The target is an ASCH domain-containing protein.

Target sequence: MFPEEAETKRSKNKPEDTVCQADSNKKSDRKLMIGDKMTPQELWNQYKRVNPNIGDSIDAWQFGAEPDQLAQLVLKGVKTATASAYDLYKVDNEPLPQKDSYDVILDSQNQAICIIQIIKVSVVPFKEVSDEHAFKEGEGDRSLTWWQDSHRKIFTQWFKDAALTFKEDSLIVLEEFRCVYPHLTNKSKNAIMD

Starting nanobody, numbered sequentially along the chain: QVQLVESGGALVQPGGSLRLSCAASGRSISRFSVRWYRQAPGKEREWVAYINKGGTEILYEDSVKGRFTISRDDARNTVYLQMNSLKPEDTAVYYCAARILIPRGIRIYWGQGTQVTVSS

Folding the sequences together gives this model.
């Protein structure tokens, strides 16, 4: 577990996350880490057998907050969207997401959880983000109000850390995606939701 | 894209000292927080030390406090682990990991590790 979550890195999230006992969290809660680790390359190779056109370039990353929980929401099909601040891409020297690309979603231990395909990318002012998008993000109570409150706090801090000012008309990169691998049955989805 | 290479691991007698380096290439490490981990044979990987970006906050696992010192030299794109008063139980492969916030989330880069062996 290596979570300087996006919000906490900028506002001082600390050291509970760096203490190895938890690796490092509780071993009983970490089930999978021991002995049976899935790497991005292994998961990619598995998916490539059923979709040989995806190429060899792997982009693997963790969600910035609660990466274990959010990766599971993606695997279950509950989280089908994400948002990021347009102006930070140049600051962080990161390419914008591209429609039809594939990414590996990692948990906090950098284990590969699932592969997503980006199916739509749009850029809109923060104030114009829709309740449909907020619902697709699958976070909190899935309402636009909750989404706006949480993301305004996050983006305000991230912009400040980058010597920028967040505004209600700041551009937000919206991505819609689907989990394409592995596929869960309905029974398996119910078991994971526990 | 960032690559990390650890170096400085060696065979050393108990009570000795080593300085490990974690050298980054591809982009500046100045925007990264860095952690050292170690893994002894047959054991789980454990966290050893942490330094934030800017170097204003430093933490150690209890068993190495007072013996190990993490530091960074952003101009040389390198993070160091000075290990003094080494004990046989410090024998492990030592890894550095660099974490950076990106717009979509977090990237973590790992080095390949460097072997430290403490034995008489």

All structures and effects described here are computed predictions that have not been verified by measurement.

## Step 1: E57L + P103W

The calculation strongly disfavored E57L + P103W relative to the starting nanobody. In CDR2, E57 had formed a salt bridge with target K14, while P103 in CDR3 had nestled against target L88, Y89, D92 and E94. The variant could not be placed reliably on the target. Either the lost charge or the bulky tryptophan may have been responsible.

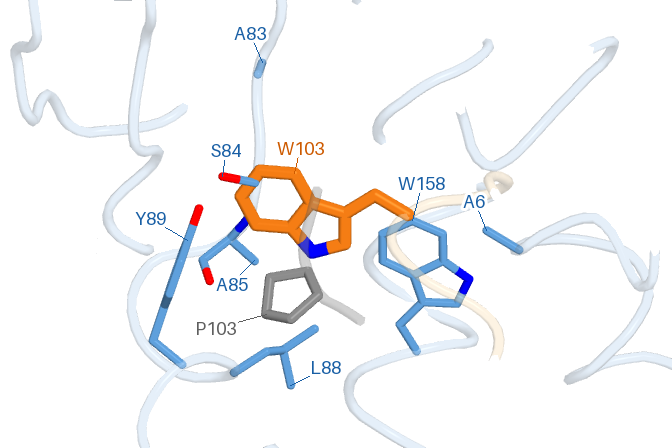
P103W overlaid on the earlier pose near target L88, Y89 and W158, with the old side chain gray, the new one orange and target residues blue. These views use one predicted model apiece and draw its polar contacts as dashes; a bond that most other predictions lack is treated as absent in the text.

## Step 2: I102H + R104L

Predicted binding was greatly reduced by I102H + R104L, both in CDR3. I102 had rested against target E94. R104 had formed salt bridges with target D59, D103 and E175 and lain against W61 and Y89. No dependable binding geometry emerged. Leucine cannot pair with acidic groups, a plausible cost, although the histidine may also have contributed.

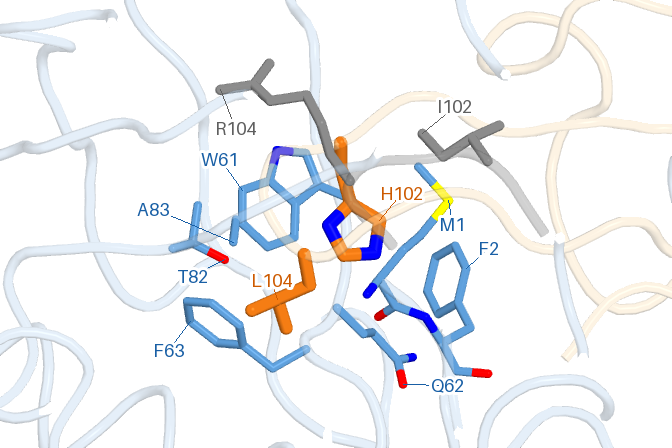
I102H + R104L, with target W61, Q62 and F63.

## Step 3: R104H

R104H was expected to reduce affinity. Histidine still touched target W61 but gave up the salt bridges and the Y89 contact. The nanobody shifted, and its R27 lost a hydrogen bond to the backbone of target D92. Short and mostly neutral, histidine was probably a poor match for this acidic site.

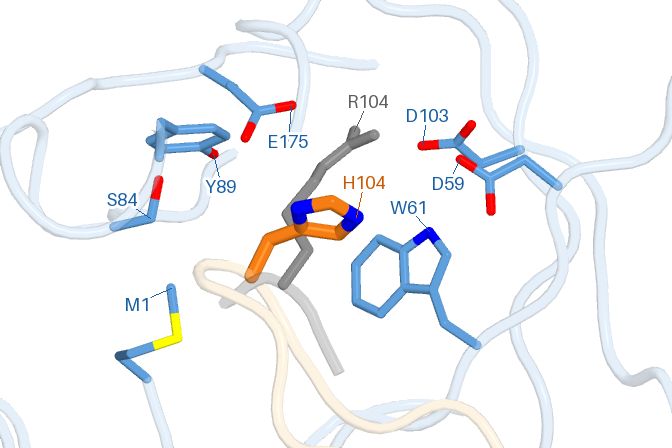
R104H among target D59, W61, Y89, D103 and E175.

## Step 4: I108V

With I108V in CDR3, predicted binding improved, giving a new best design so far. Isoleucine had contacted target Q62 and N110. Valine kept N110, met target L106 and made a backbone-to-backbone hydrogen bond with target A60. Being one carbon smaller, it may have let the main chains approach more closely.

As the nanobody resettled, its K53 reached target E4 and its R99 hydrogen-bonded to target N110. The gain came despite lost contacts from binder R27, L101 and R104 to target D92, W158 and Y89, respectively.

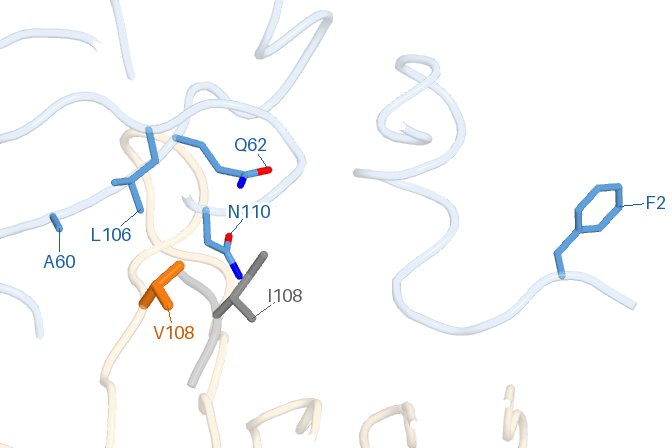
I108V beside target A60, Q62, L106 and N110.

## Step 5: K53N + P103W

Added to the I108V design, K53N + P103W was heavily disfavored by the calculation. It replaced both the CDR2 lysine touching target E4 and the proline seated against target L88 and Y89. The modelled complex was too uncertain to show new contacts, and the two effects could not be separated.

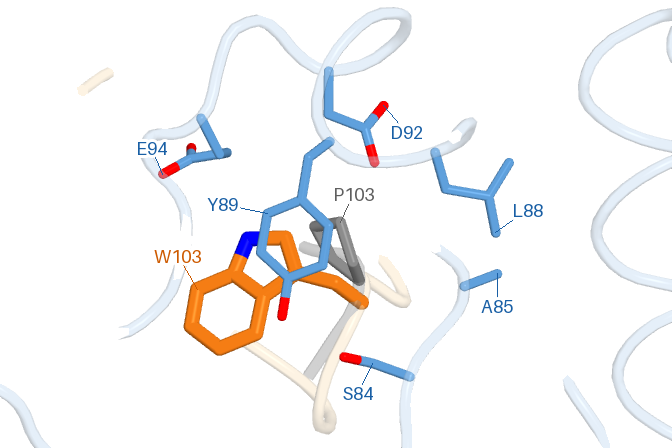
P103W with target L88, Y89, D92 and E94.

## Step 6: R104Y

R104Y reduced predicted binding. In the best design so far, arginine had paired with target D103 and E175 and leaned on W61 and P97. Tyrosine contacted target W61 and Y89 and hydrogen-bonded to D59, while a shift in pose cost contacts at binder Y37, E44 and K53. Aromatic packing and a neutral hydrogen bond apparently could not replace the salt bridges.

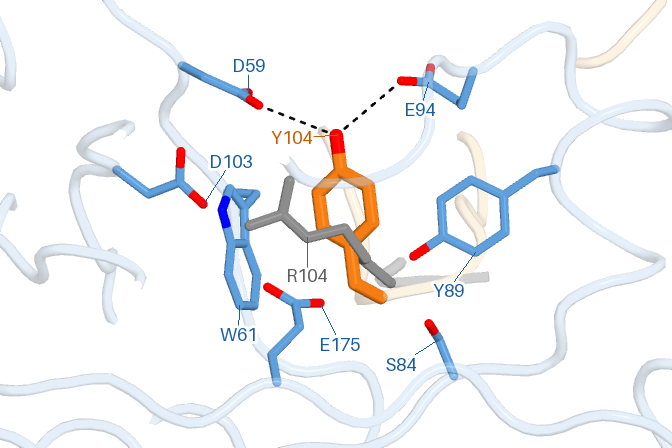
R104Y among target D59, W61, Y89, D103 and E175.

## Step 7: R35E + P103Y

A large drop in affinity was expected for R35E + P103Y. R35 in CDR1 had only grazed target S108 and N110, whereas P103 had fitted against the target helix bearing L88, Y89 and D92. The variant found no reliable pose. An aromatic ring may be too large for the proline's site, but the charge reversal could also have mattered.

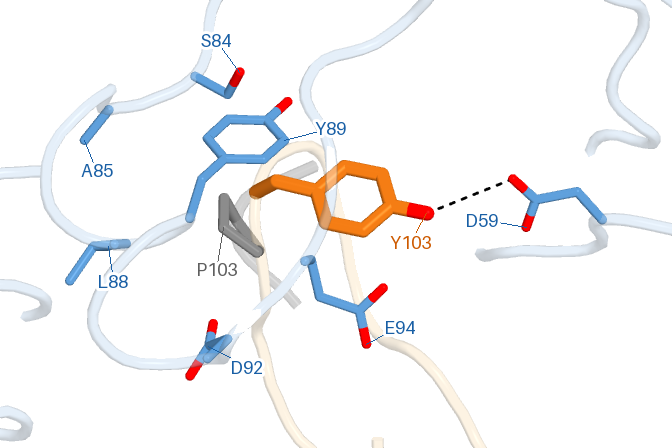
P103Y near target L88, Y89, D92 and E94.

## Step 8: I102D

I102D sharply reduced predicted binding. Where isoleucine had lain against target E94, aspartate put one negative charge beside another, making repulsion a likely cause. The nanobody moved, and although its R107 gained contact with target W61, its Y37, E44 and K53 parted from target N110, K37 and E4, respectively.

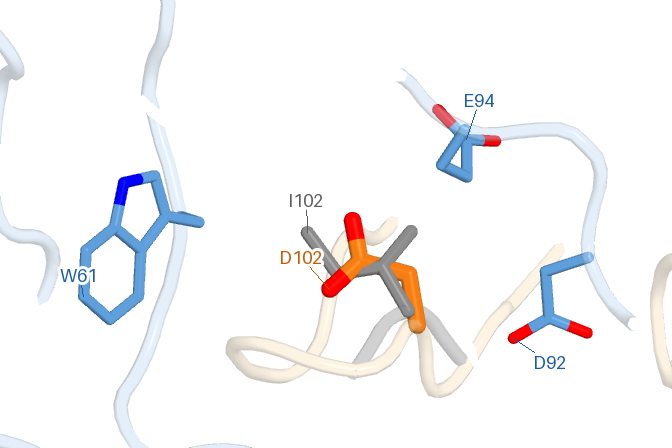
I102D with target W61, D92 and E94.

## Step 9: K53N

On its own, K53N was disfavored by the calculation. Lysine had touched target E4, but asparagine found no lasting partner and the pose changed. A long, positively charged side chain may suit this position better than a short, neutral one.

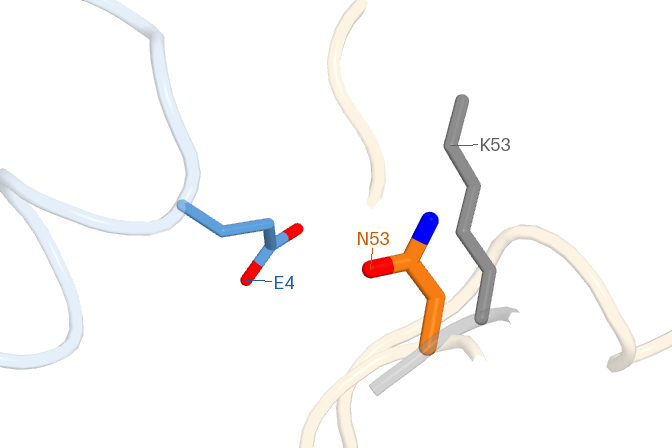
K53N and target E4.

## Step 10: I102V

Predicted binding fell with I102V. Like isoleucine, valine contacted target E94, but the nanobody shifted, losing its K53 contact with target E4 and its R99 hydrogen bond to target N110. Since valine adds no charge, size and shape seemed to matter here as well.

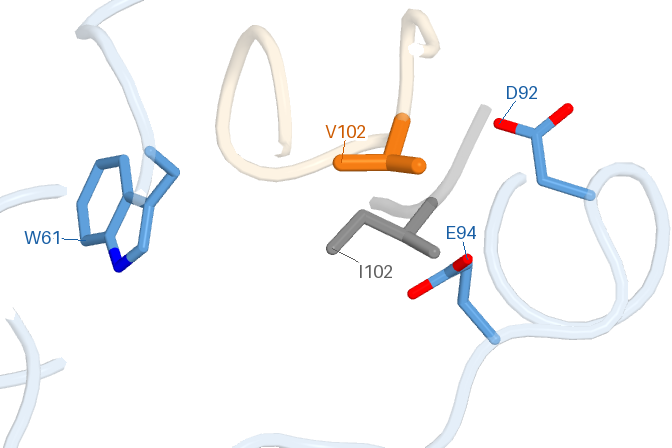
I102V beside target W61, D92 and E94.

## Step 11: R99T + P103W

The CDR3 pair R99T + P103W was expected to reduce affinity greatly. R99 had hydrogen-bonded to target N110 and P103 had sat against the target helix, but no trustworthy arrangement was found for their replacements. Every variant with an aromatic residue at binder position 103 had fared this way, suggesting crowding or a loss of proline's loop-shaping rigidity. Each also carried a second substitution, however.

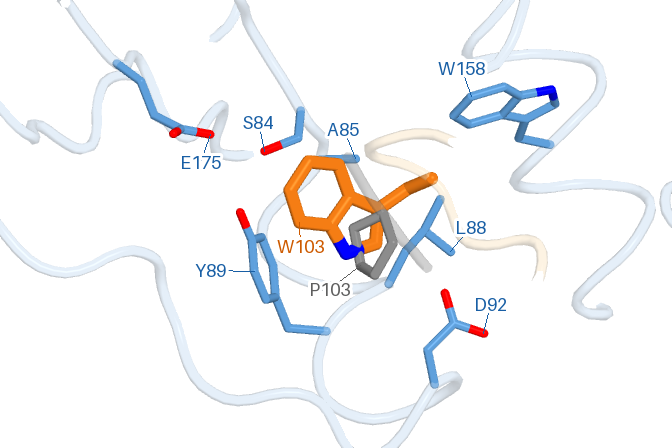
P103W among target L88, Y89, D92 and W158.

## Step 12: V108L

The calculation disfavored V108L. Leucine still touched target N110 but lost the L106 contact and the backbone hydrogen bond to A60. In the altered pose, binder R31 settled against target D92, while binder Y37, E44 and K53 lost contacts. Both leucine and isoleucine thus ranked below valine, consistent with limited room beside the target strand.

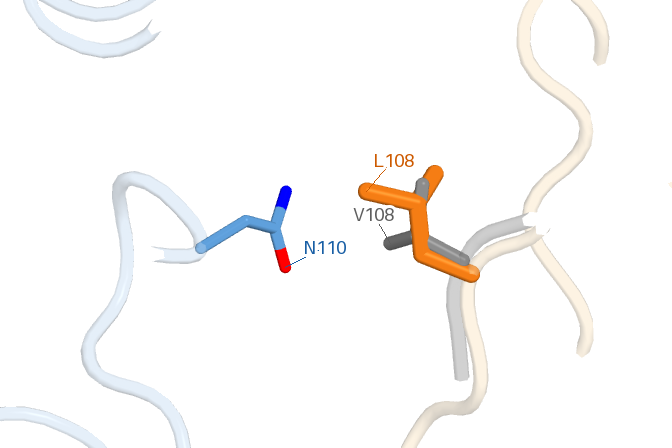
V108L near target N110, with the earlier nanobody overlaid on the new pose.

## Step 13: S33D

S33D in CDR1 lowered the expected affinity. Serine had no stable partner in the best design so far, and aspartate merely brushed target N13. The cost may have been indirect: the nanobody moved, its R99 switched its hydrogen bond from target N110 to Q62, and its K53 and I106 lost packing against target E4 and Q62, respectively.

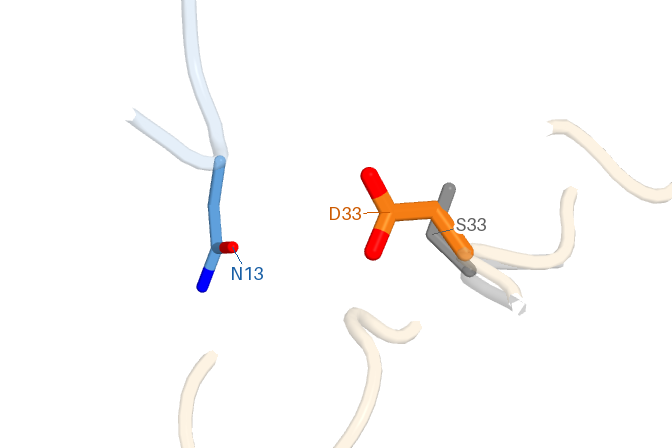
S33D near target N13, with the earlier nanobody overlaid on the new pose.

## Step 14: K53R + L101F

K53R + L101F was favored by the calculation, and both joined I108V in the best design so far. Arginine kept the positive charge but lost lysine's contact with target E4. Phenylalanine in CDR3 only skimmed target E7, T8 and D92, much as leucine had skimmed E7 and D92.

These contacts explained little. The benefit may have arisen elsewhere, as binder I102 reached target W61 and binder R99 added a hydrogen bond to target Q62. Neither substitution could be credited alone.

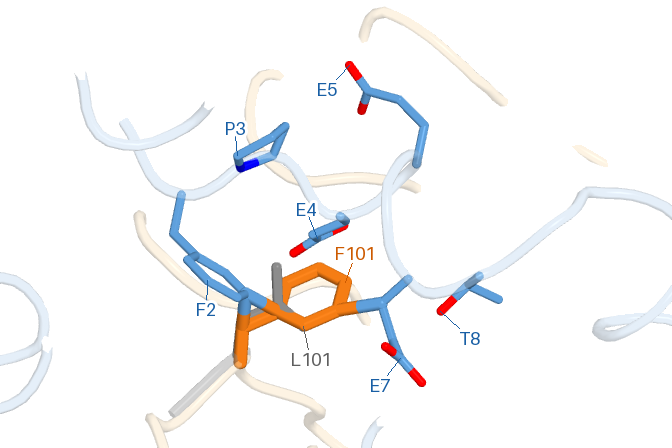
L101F with target E4, E7 and T8.

## Step 15: R99E

R99E was expected to enhance affinity further and was kept. Arginine had hydrogen-bonded to target Q62 and N110, whereas glutamate bonded only to N110, whose neutral amide can partner either charge. The pose shifted, and binder I106 lost its packing against target Q62. The contacts did not account for the improvement.

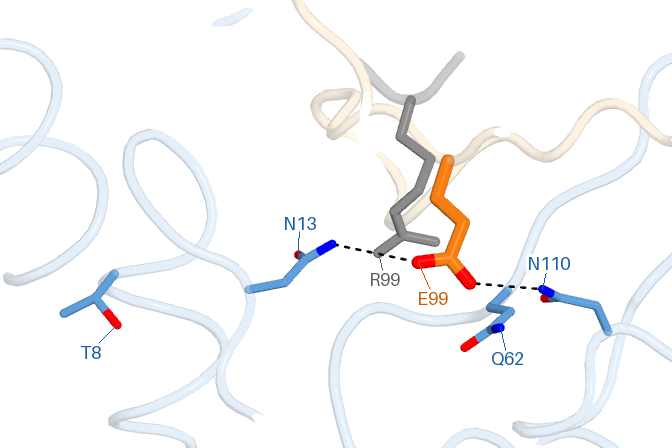
R99E among target T8, N13, Q62 and N110.

## What the predictions favored

The best design overall carried K53R + R99E + L101F + I108V, and its predicted binding was far better than that of the starting nanobody.

Final sequence: QVQLVESGGALVQPGGSLRLSCAASGRSISRFSVRWYRQAPGKEREWVAYINRGGTEILYEDSVKGRFTISRDDARNTVYLQMNSLKPEDTAVYYCAAEIFIPRGIRVYWGQGTQVTVSS

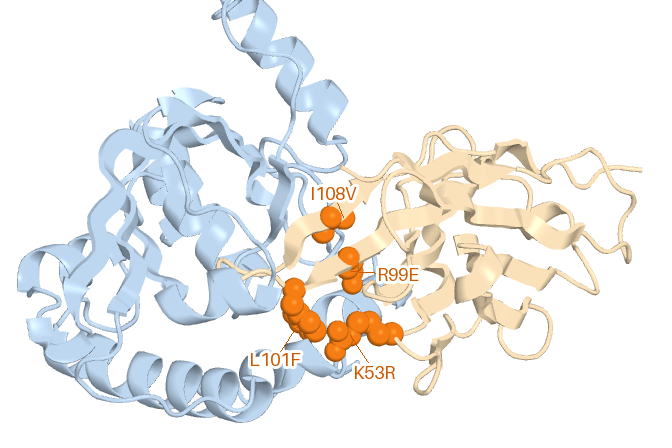
The final complex, with the target pale blue, the nanobody pale orange and the side chains that differ from the start as orange spheres.

CDR3 carried the core of the modelled interface. The predictions favored a long, positive arginine at binder position 104, facing target D59, D103 and E175. They also favored hydrophobic isoleucine at 102 against target W61 and E94, and probably compact proline at 103 against the target helix. Small valine did best at 108, where the binder backbone bonded to target A60. Binder I106 made a similar bond to target Q62, and binder R107 paired with target D59 and E94, though neither was varied.

Around this core, glutamate was preferred to arginine at binder position 99, next to target N110. Binder R53 and F101 were favored as a pair, and in the final pose they met target S11 and K12, respectively. The unchanged framework residues Y37, E44, W47 and W110 extended the interface.

The predictions argued against replacing binder R104 with a neutral residue, shortening I102 or especially making it acidic, and enlarging V108. They also disfavored asparagine at 53, aspartate at 33 and, on the evidence of paired substitutions only, large aromatic side chains at 103.